Student: The target is a Mor transcription activator domain-containing protein from Arcobacteraceae: MSANHFNVYELLVSNIGEEKAFELCEKLGGIDLTIPTKAHKTYRVRVLVNKHKEILKDENKKNRFVKIFSKELKISKSVIYKILKENEND

The starting binder is a nanobody: EVQLVESGGGLVQPGRSLTLSCAASGSVSKYDEHGWYRQAPGKQRELVAAIIFGFPIEADSVKGRFTISRDNAKNSIYLQMNSLRPEDTALYYCARAAETPGWKFYWGQGTQVTVSS

Here is the predicted structure of the unmutated complex.
Amino acid sequence: MSANHFNVYELLVSNIGEEKAFELCEKLGGIDLTIPTKAHKTYRVRVLVNKHKEILKDENKKNRFVKIFSKELKISKSVIYKILKENEND
Amino acid sequence: EVQLVESGGGLVQPGRSLTLSCAASGSVSKYDEHGWYRQAPGKQRELVAAIIFGFPIEADSVKGRFTISRDNAKNSIYLQMNSLRPEDTALYYCARAAETPGWKFYWGQGTQVTVSS
């Protein structure tokens, strides 16, 4: 067997623990995935924007939210403003 | 696992102030929203205030009267409740939630706030 045969599962175990790694393989085993570099961040922003939709209608709160979350998540302000605009049209 | 311990509730006269405290123990994430909910008899539980990354979120009914703050070193949040009214009477719950509503929600046992003459 090649030395690389175990790398993916052991990589998962070392990062998320064996129980979660096992469950992940039971649910998603055999598919090819690219681990996102940004989608996990924008997903969190969408959840928060939807949860606090009414409060974020205030322009000052909206601008402060964008400034803080752009800095904390290291994503552009334009991406966050786009998410806010999309949520307003719902 | 996370455990939340509330304190600071009590009986007060209208117009007075209270400070609620909530300490979180266990492994917590800076990405989680941490906040206060309240439930009055016969009513649904409602958000009072929350904070994430230092961004405060306050319900309209308490805006200008209640202030939420966080002490990251103590894994604690505080709710300063000023100008209390009888309609603020409720069981106040500390809650900590992942950014996705379907994930884990951790609740405290609640602390009673009663505002009456």

Where do they meet?

Tutor: On a helical surface of the target, between Y43 and L73, where hydrophobic side chains lie among mostly positive charges. The binder's CDR2 covers much of it with I52, F53, F55 and I57, joined by Y31 and E33 from CDR1 and T100 from CDR3. Numbering runs sequentially along each chain, without an antibody scheme. None of these binders has been made or tested, so all structures and binding effects are predictions.

Student: What does F55M do?

Tutor: Predicted affinity decreases. The F55 ring nestles against the target's L56, K61, R64, F65, I68 and F69. The mutant cannot be placed reliably, but flexible methionine probably fills that space less well than a broad ring.

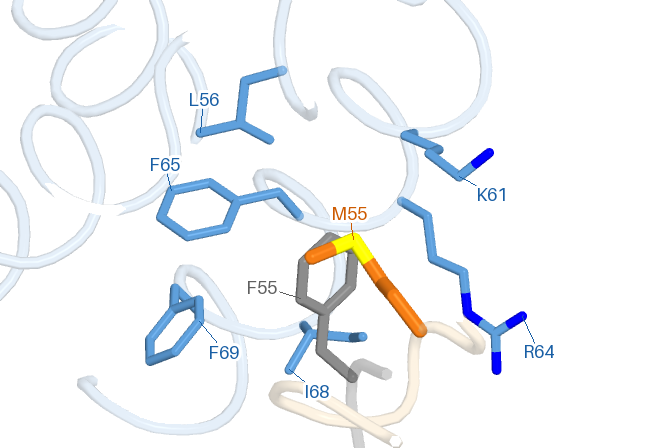
F55M, with the old side chain gray, the new one orange, and target L56, K61, R64, F65, I68 and F69 blue. Only one of the repeated predictions is pictured each time, with dashes for its possible hydrogen bonds; some don't hold up in repeat predictions, and the text doesn't count them.

Student: And E33V, I57L and E99P together?

Tutor: They are predicted to destabilize the complex greatly. E33 forms a salt bridge with target K51 and a hydrogen bond with target H52, and valine's side chain can make neither. That is a plausible cause, but the new pose is uncertain, and the other changes may contribute.

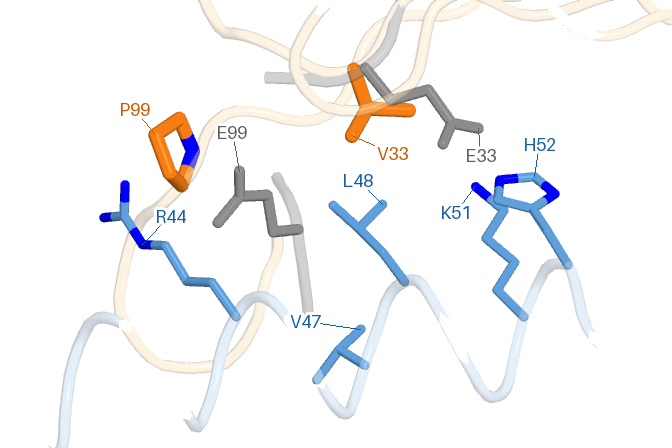
E33V and E99P, overlaid on the earlier pose, near target R44, V47, K51 and H52.

Student: What about I57Y?

Tutor: It is expected to reduce affinity. I57 rests against the target's H52 and I55. Tyrosine may be too bulky there, though its contacts are unresolved.

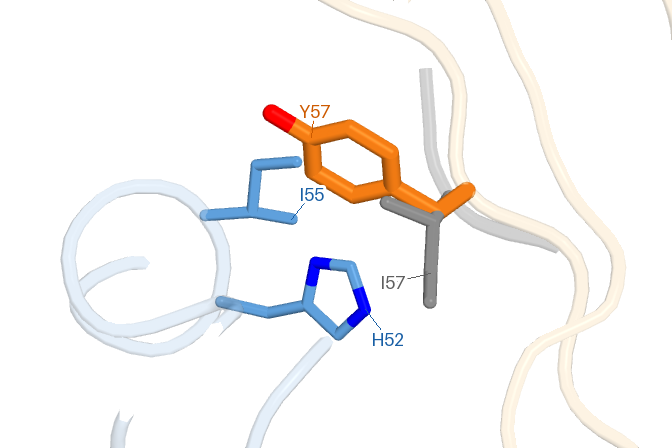
I57Y, overlaid on the earlier pose, beside target H52 and I55.

Student: Suppose I57Y comes with E99I?

Tutor: Predicted affinity again falls below the working design's, with no dependable pose. E99, in CDR3, only grazes target V47. Since I57Y is unfavorable alone, the effect of E99I is unclear.

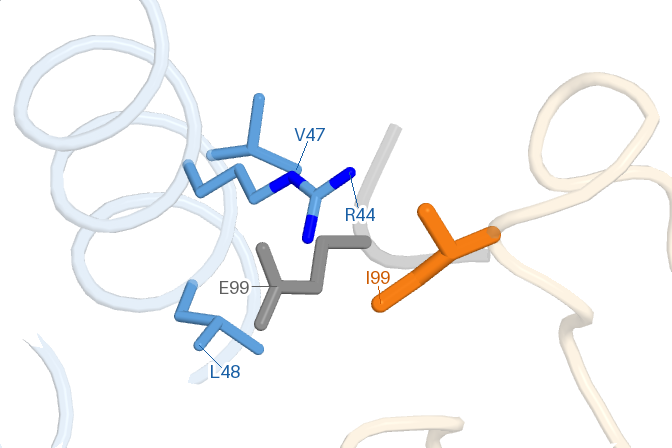
E99I, overlaid on the earlier pose, near target R44, V47 and L48.

Student: How does E58L fare in CDR2?

Tutor: It is predicted to destabilize the complex. E58 just brushes the target's I55 and K61, and the mutant's placement is uncertain, so contacts explain little. Losing a negative charge near lysine might matter.

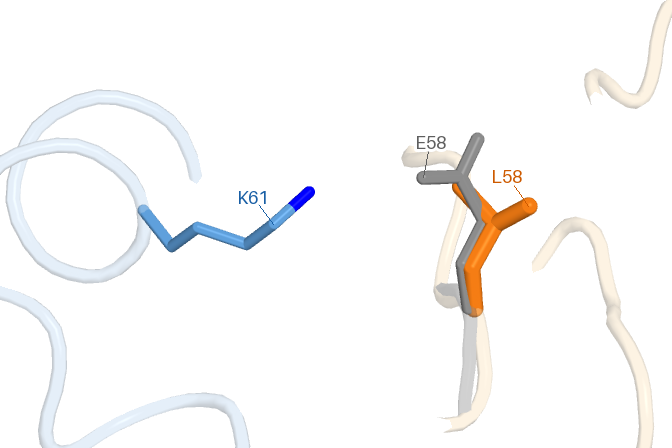
E58L, overlaid on the earlier pose, near target K61.

Student: What of F53Y, E58D and P101A?

Tutor: Together they are expected to reduce affinity. F53 lies against target F69, E72 and L73, where an added hydroxyl could be costly to bury. E58 is peripheral, and P101 in CDR3 has no lasting contact. Without a trustworthy pose or separate mutants, the cause stays open.

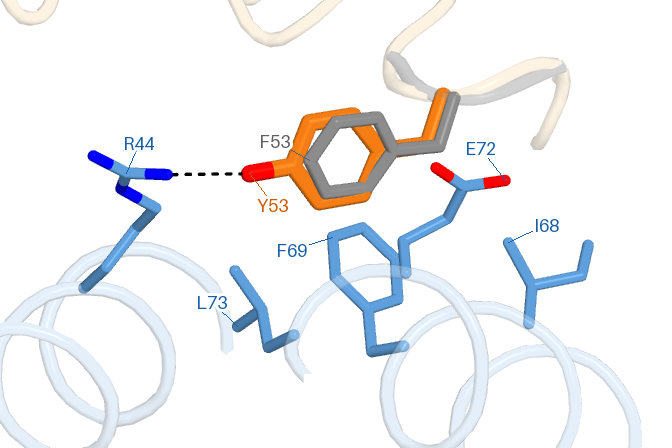
F53Y among target R44, I68, F69, E72 and L73.

Student: And F55V with E99N and T100F?

Tutor: Predicted affinity decreases. Valine probably cannot span the patch that F55 covers. T100's packing against target Y43 and V47 may also shift, but the new contacts are unknown and the changes cannot be separated.

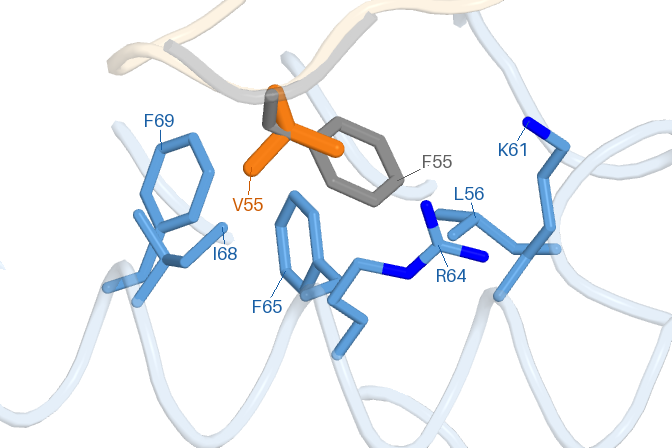
F55V, overlaid on the earlier pose, among target L56, F65, I68 and F69.

Student: What happens with Y31D and T100N?

Tutor: The pair is predicted to destabilize the complex. Y31 leans on target R44 and L73. Aspartate could in principle pair with arginine, but no clear pose emerges, and losing the ring may cost packing.

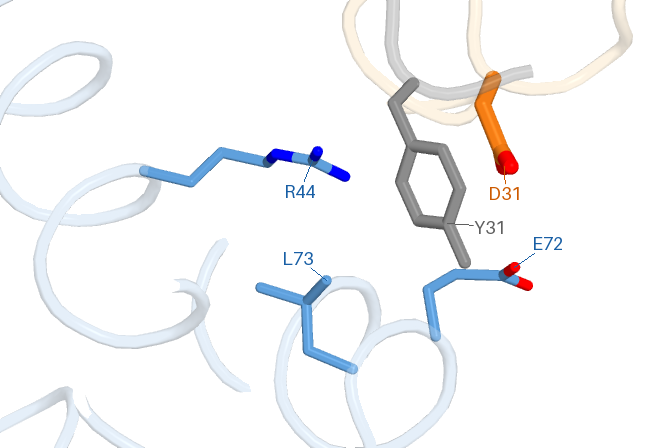
Y31D near target R44, E72 and L73.

Student: And hydrophobic side chains there, Y31V and T100V?

Tutor: These too are expected to reduce affinity. Valine resembles threonine in shape but is much shorter than tyrosine, so I suspect lost reach toward target L73. The pose is too uncertain to confirm that.

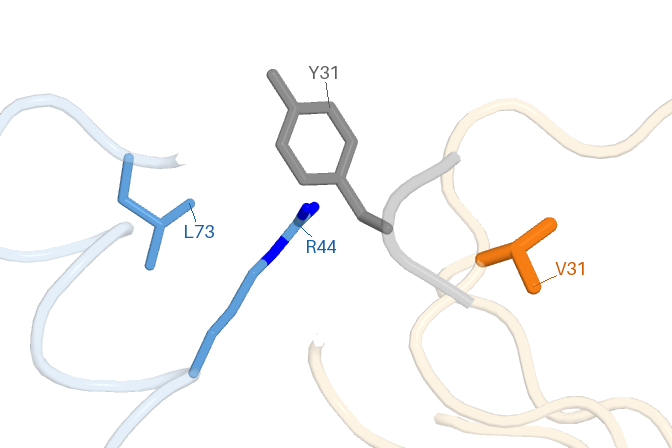
Y31V, overlaid on the earlier pose, beside target R44 and L73.

Student: What does E33W do alone?

Tutor: Predicted affinity decreases sharply. Tryptophan cannot keep the salt bridge to target K51 and may crowd neighboring H52. Although the mutant has no settled pose, it shows that this position matters by itself.

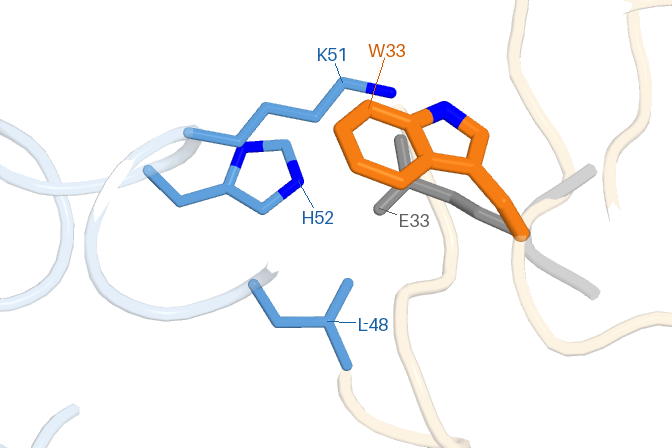
E33W, overlaid on the earlier pose, near target L48, K51 and H52.

Student: How about F55L with P101A?

Tutor: That mutant is predicted to destabilize the complex. Its contacts are undetermined, but as with methionine and valine, hydrophobicity alone seems a poor substitute for the F55 ring. P101A could also play a part.

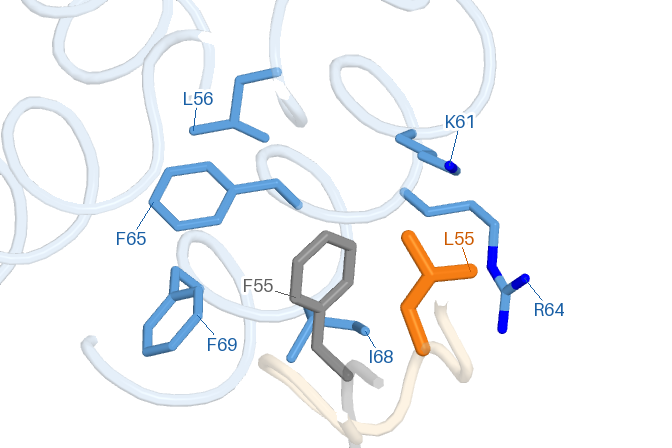
F55L among target L56, K61, R64, F65, I68 and F69.

Student: And E33D, F53H and F55V?

Tutor: They are expected to reduce affinity greatly. The acid that reaches target K51 is shortened, while the rings against target F69 give way to smaller or more polar groups. The losses may add up, though no reliable pose shows how.

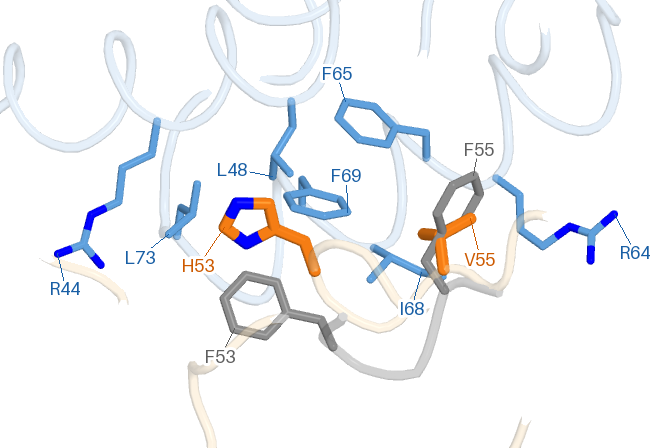
F55V and F53H, overlaid on the earlier pose, near target F65, I68, F69 and L73.

Student: What does T100Y do?

Tutor: Predicted affinity is about unchanged. Tyrosine keeps the contact with target V47 and trades Y43 for R44, while binder P101 takes over against Y43. This looks like an even exchange, and the starting sequence remains the working design.

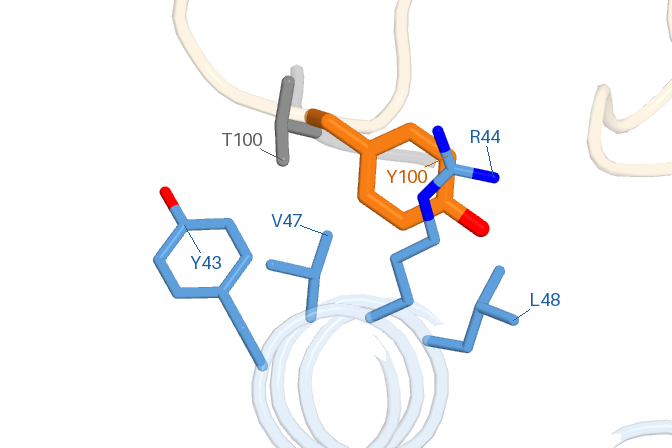
T100Y beside target Y43, R44, V47 and L48.

Student: What about G54S with A98G?

Tutor: Predicted affinity increases, and both changes enter the working design. In CDR2, S54 lightly touches target R64 and I68, where glycine has no steady contact, and binder F53 gains packing against I68. Position 98 in CDR3 stays out of steady contact, while T100 loses its hold on target Y43 and V47. The loops may settle differently, but neither change can be credited alone.

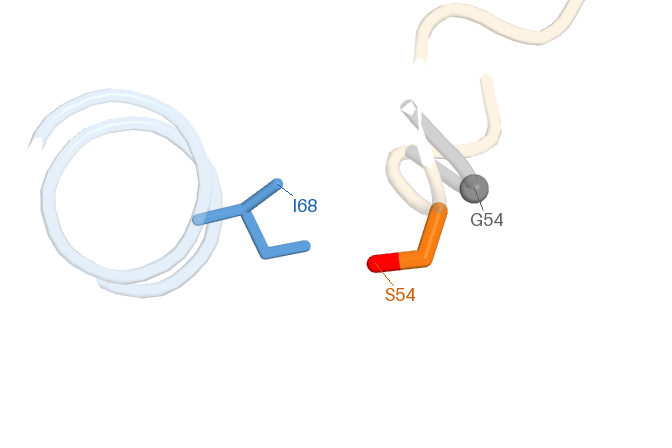
G54S beside target I68.

Student: From there, what do Y31N, E33D and I52Y do?

Tutor: They are expected to leave affinity much the same, and are not kept. N31 swaps the ring's packing for a backbone hydrogen bond with target R44. D33 forms a salt bridge with R44 instead of K51 and gives up the hydrogen bond to target H52. Binder Y52 supplies one to H52 while keeping isoleucine's contacts with target L48 and F69. So E33 appears replaceable when other polar contacts compensate.

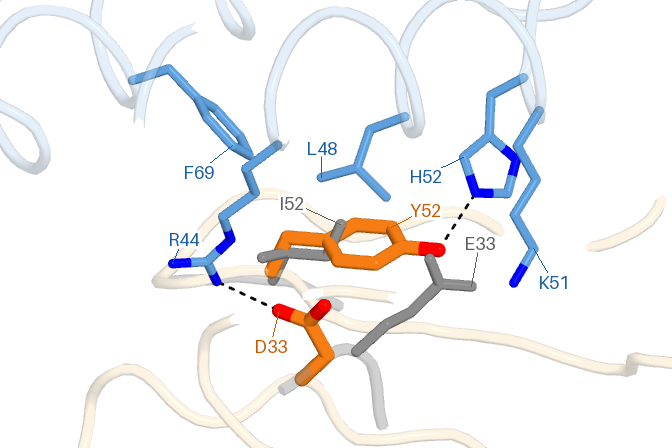
I52Y and E33D among target R44, L48, K51, H52 and F69.

Student: And K30R, I52V and F105W?

Tutor: They are predicted to stabilize the complex, and all join the working design. In CDR1, K30 scarcely reaches target E72, whereas R30 forms a salt bridge with it and a hydrogen bond to its backbone, as arginine's broad charged tip allows. In CDR3, W105 presses against target K51, which F105 only skims. V52 still meets target L48 and F69. The new contacts plausibly help, though no change is isolated.

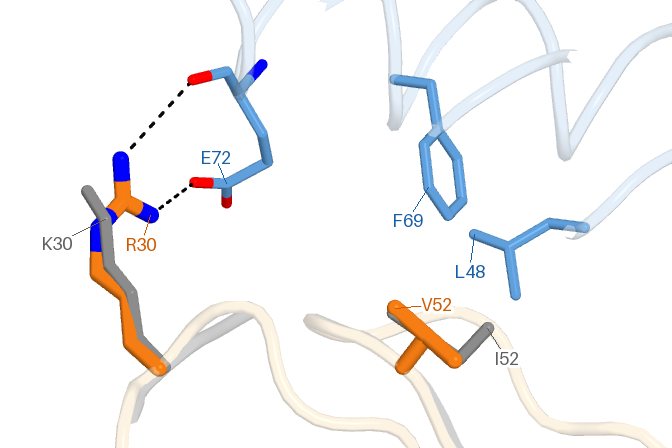
I52V and K30R with target L48, F69 and E72.

Student: What does V28I do in CDR1?

Tutor: It is expected to enhance affinity, and is kept. Neither side chain steadily contacts the target, so the effect is presumably indirect, perhaps through loop shape. Binder F55 gains packing against target K61, and E99 against V47 and K51, while binder Y31 and W103 lose packing against R44 and V47, respectively.

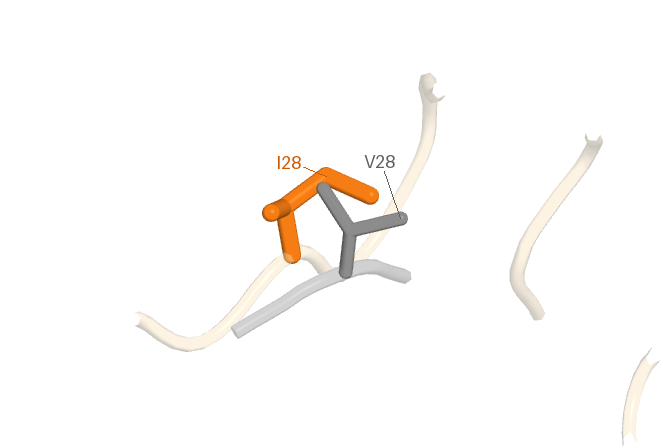
V28I, with no target residue close enough to draw.

Student: Which design comes out best overall?

Tutor: The one carrying V28I, K30R, I52V, G54S, A98G and F105W: EVQLVESGGGLVQPGRSLTLSCAASGSISRYDEHGWYRQAPGKQRELVAAIVFSFPIEADSVKGRFTISRDNAKNSIYLQMNSLRPEDTALYYCARAGETPGWKWYWGQGTQVTVSS

Its predicted affinity is far higher than the starting design's, although confidence in the modelled interface is only moderate.

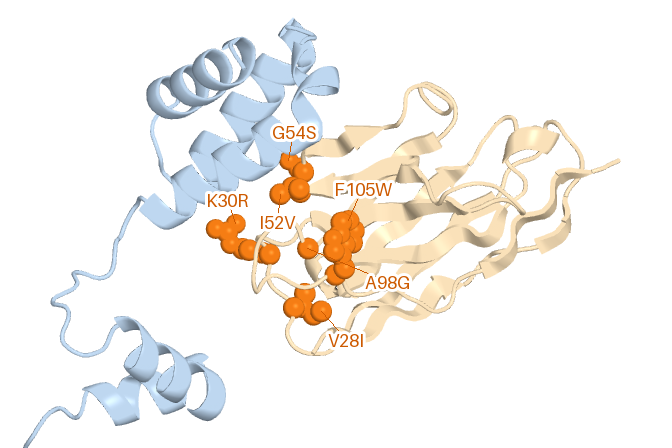
The final complex, with the target pale blue, the binder pale orange and the changed side chains as orange spheres.

Student: So what does this target want from a binder?

Tutor: The predictions favor a hydrophobic CDR2 core. That means phenylalanine at 55 against target L56, F65, I68 and F69, and at 53 against I68, F69 and L73. Aliphatic side chains suit 52, against target L48 and F69, and 57, against H52 and I55.

Around that core they favor complementary charges: binder R30 with target E72, E33 with K51, and, in the final model, E99 with R44 and K51. There, binder Y31 also covers target L73, W103 meets R44, and T100, which tolerates tyrosine, is back against Y43 and V47. Small changes outside the main contacts, like V28I, are worth exploring.

They disfavor trading the ring at 55 for an aliphatic chain, tyrosine at 57, leucine at 58 and, most strongly, a hydrophobic residue at 33 with nothing to replace its polar contacts.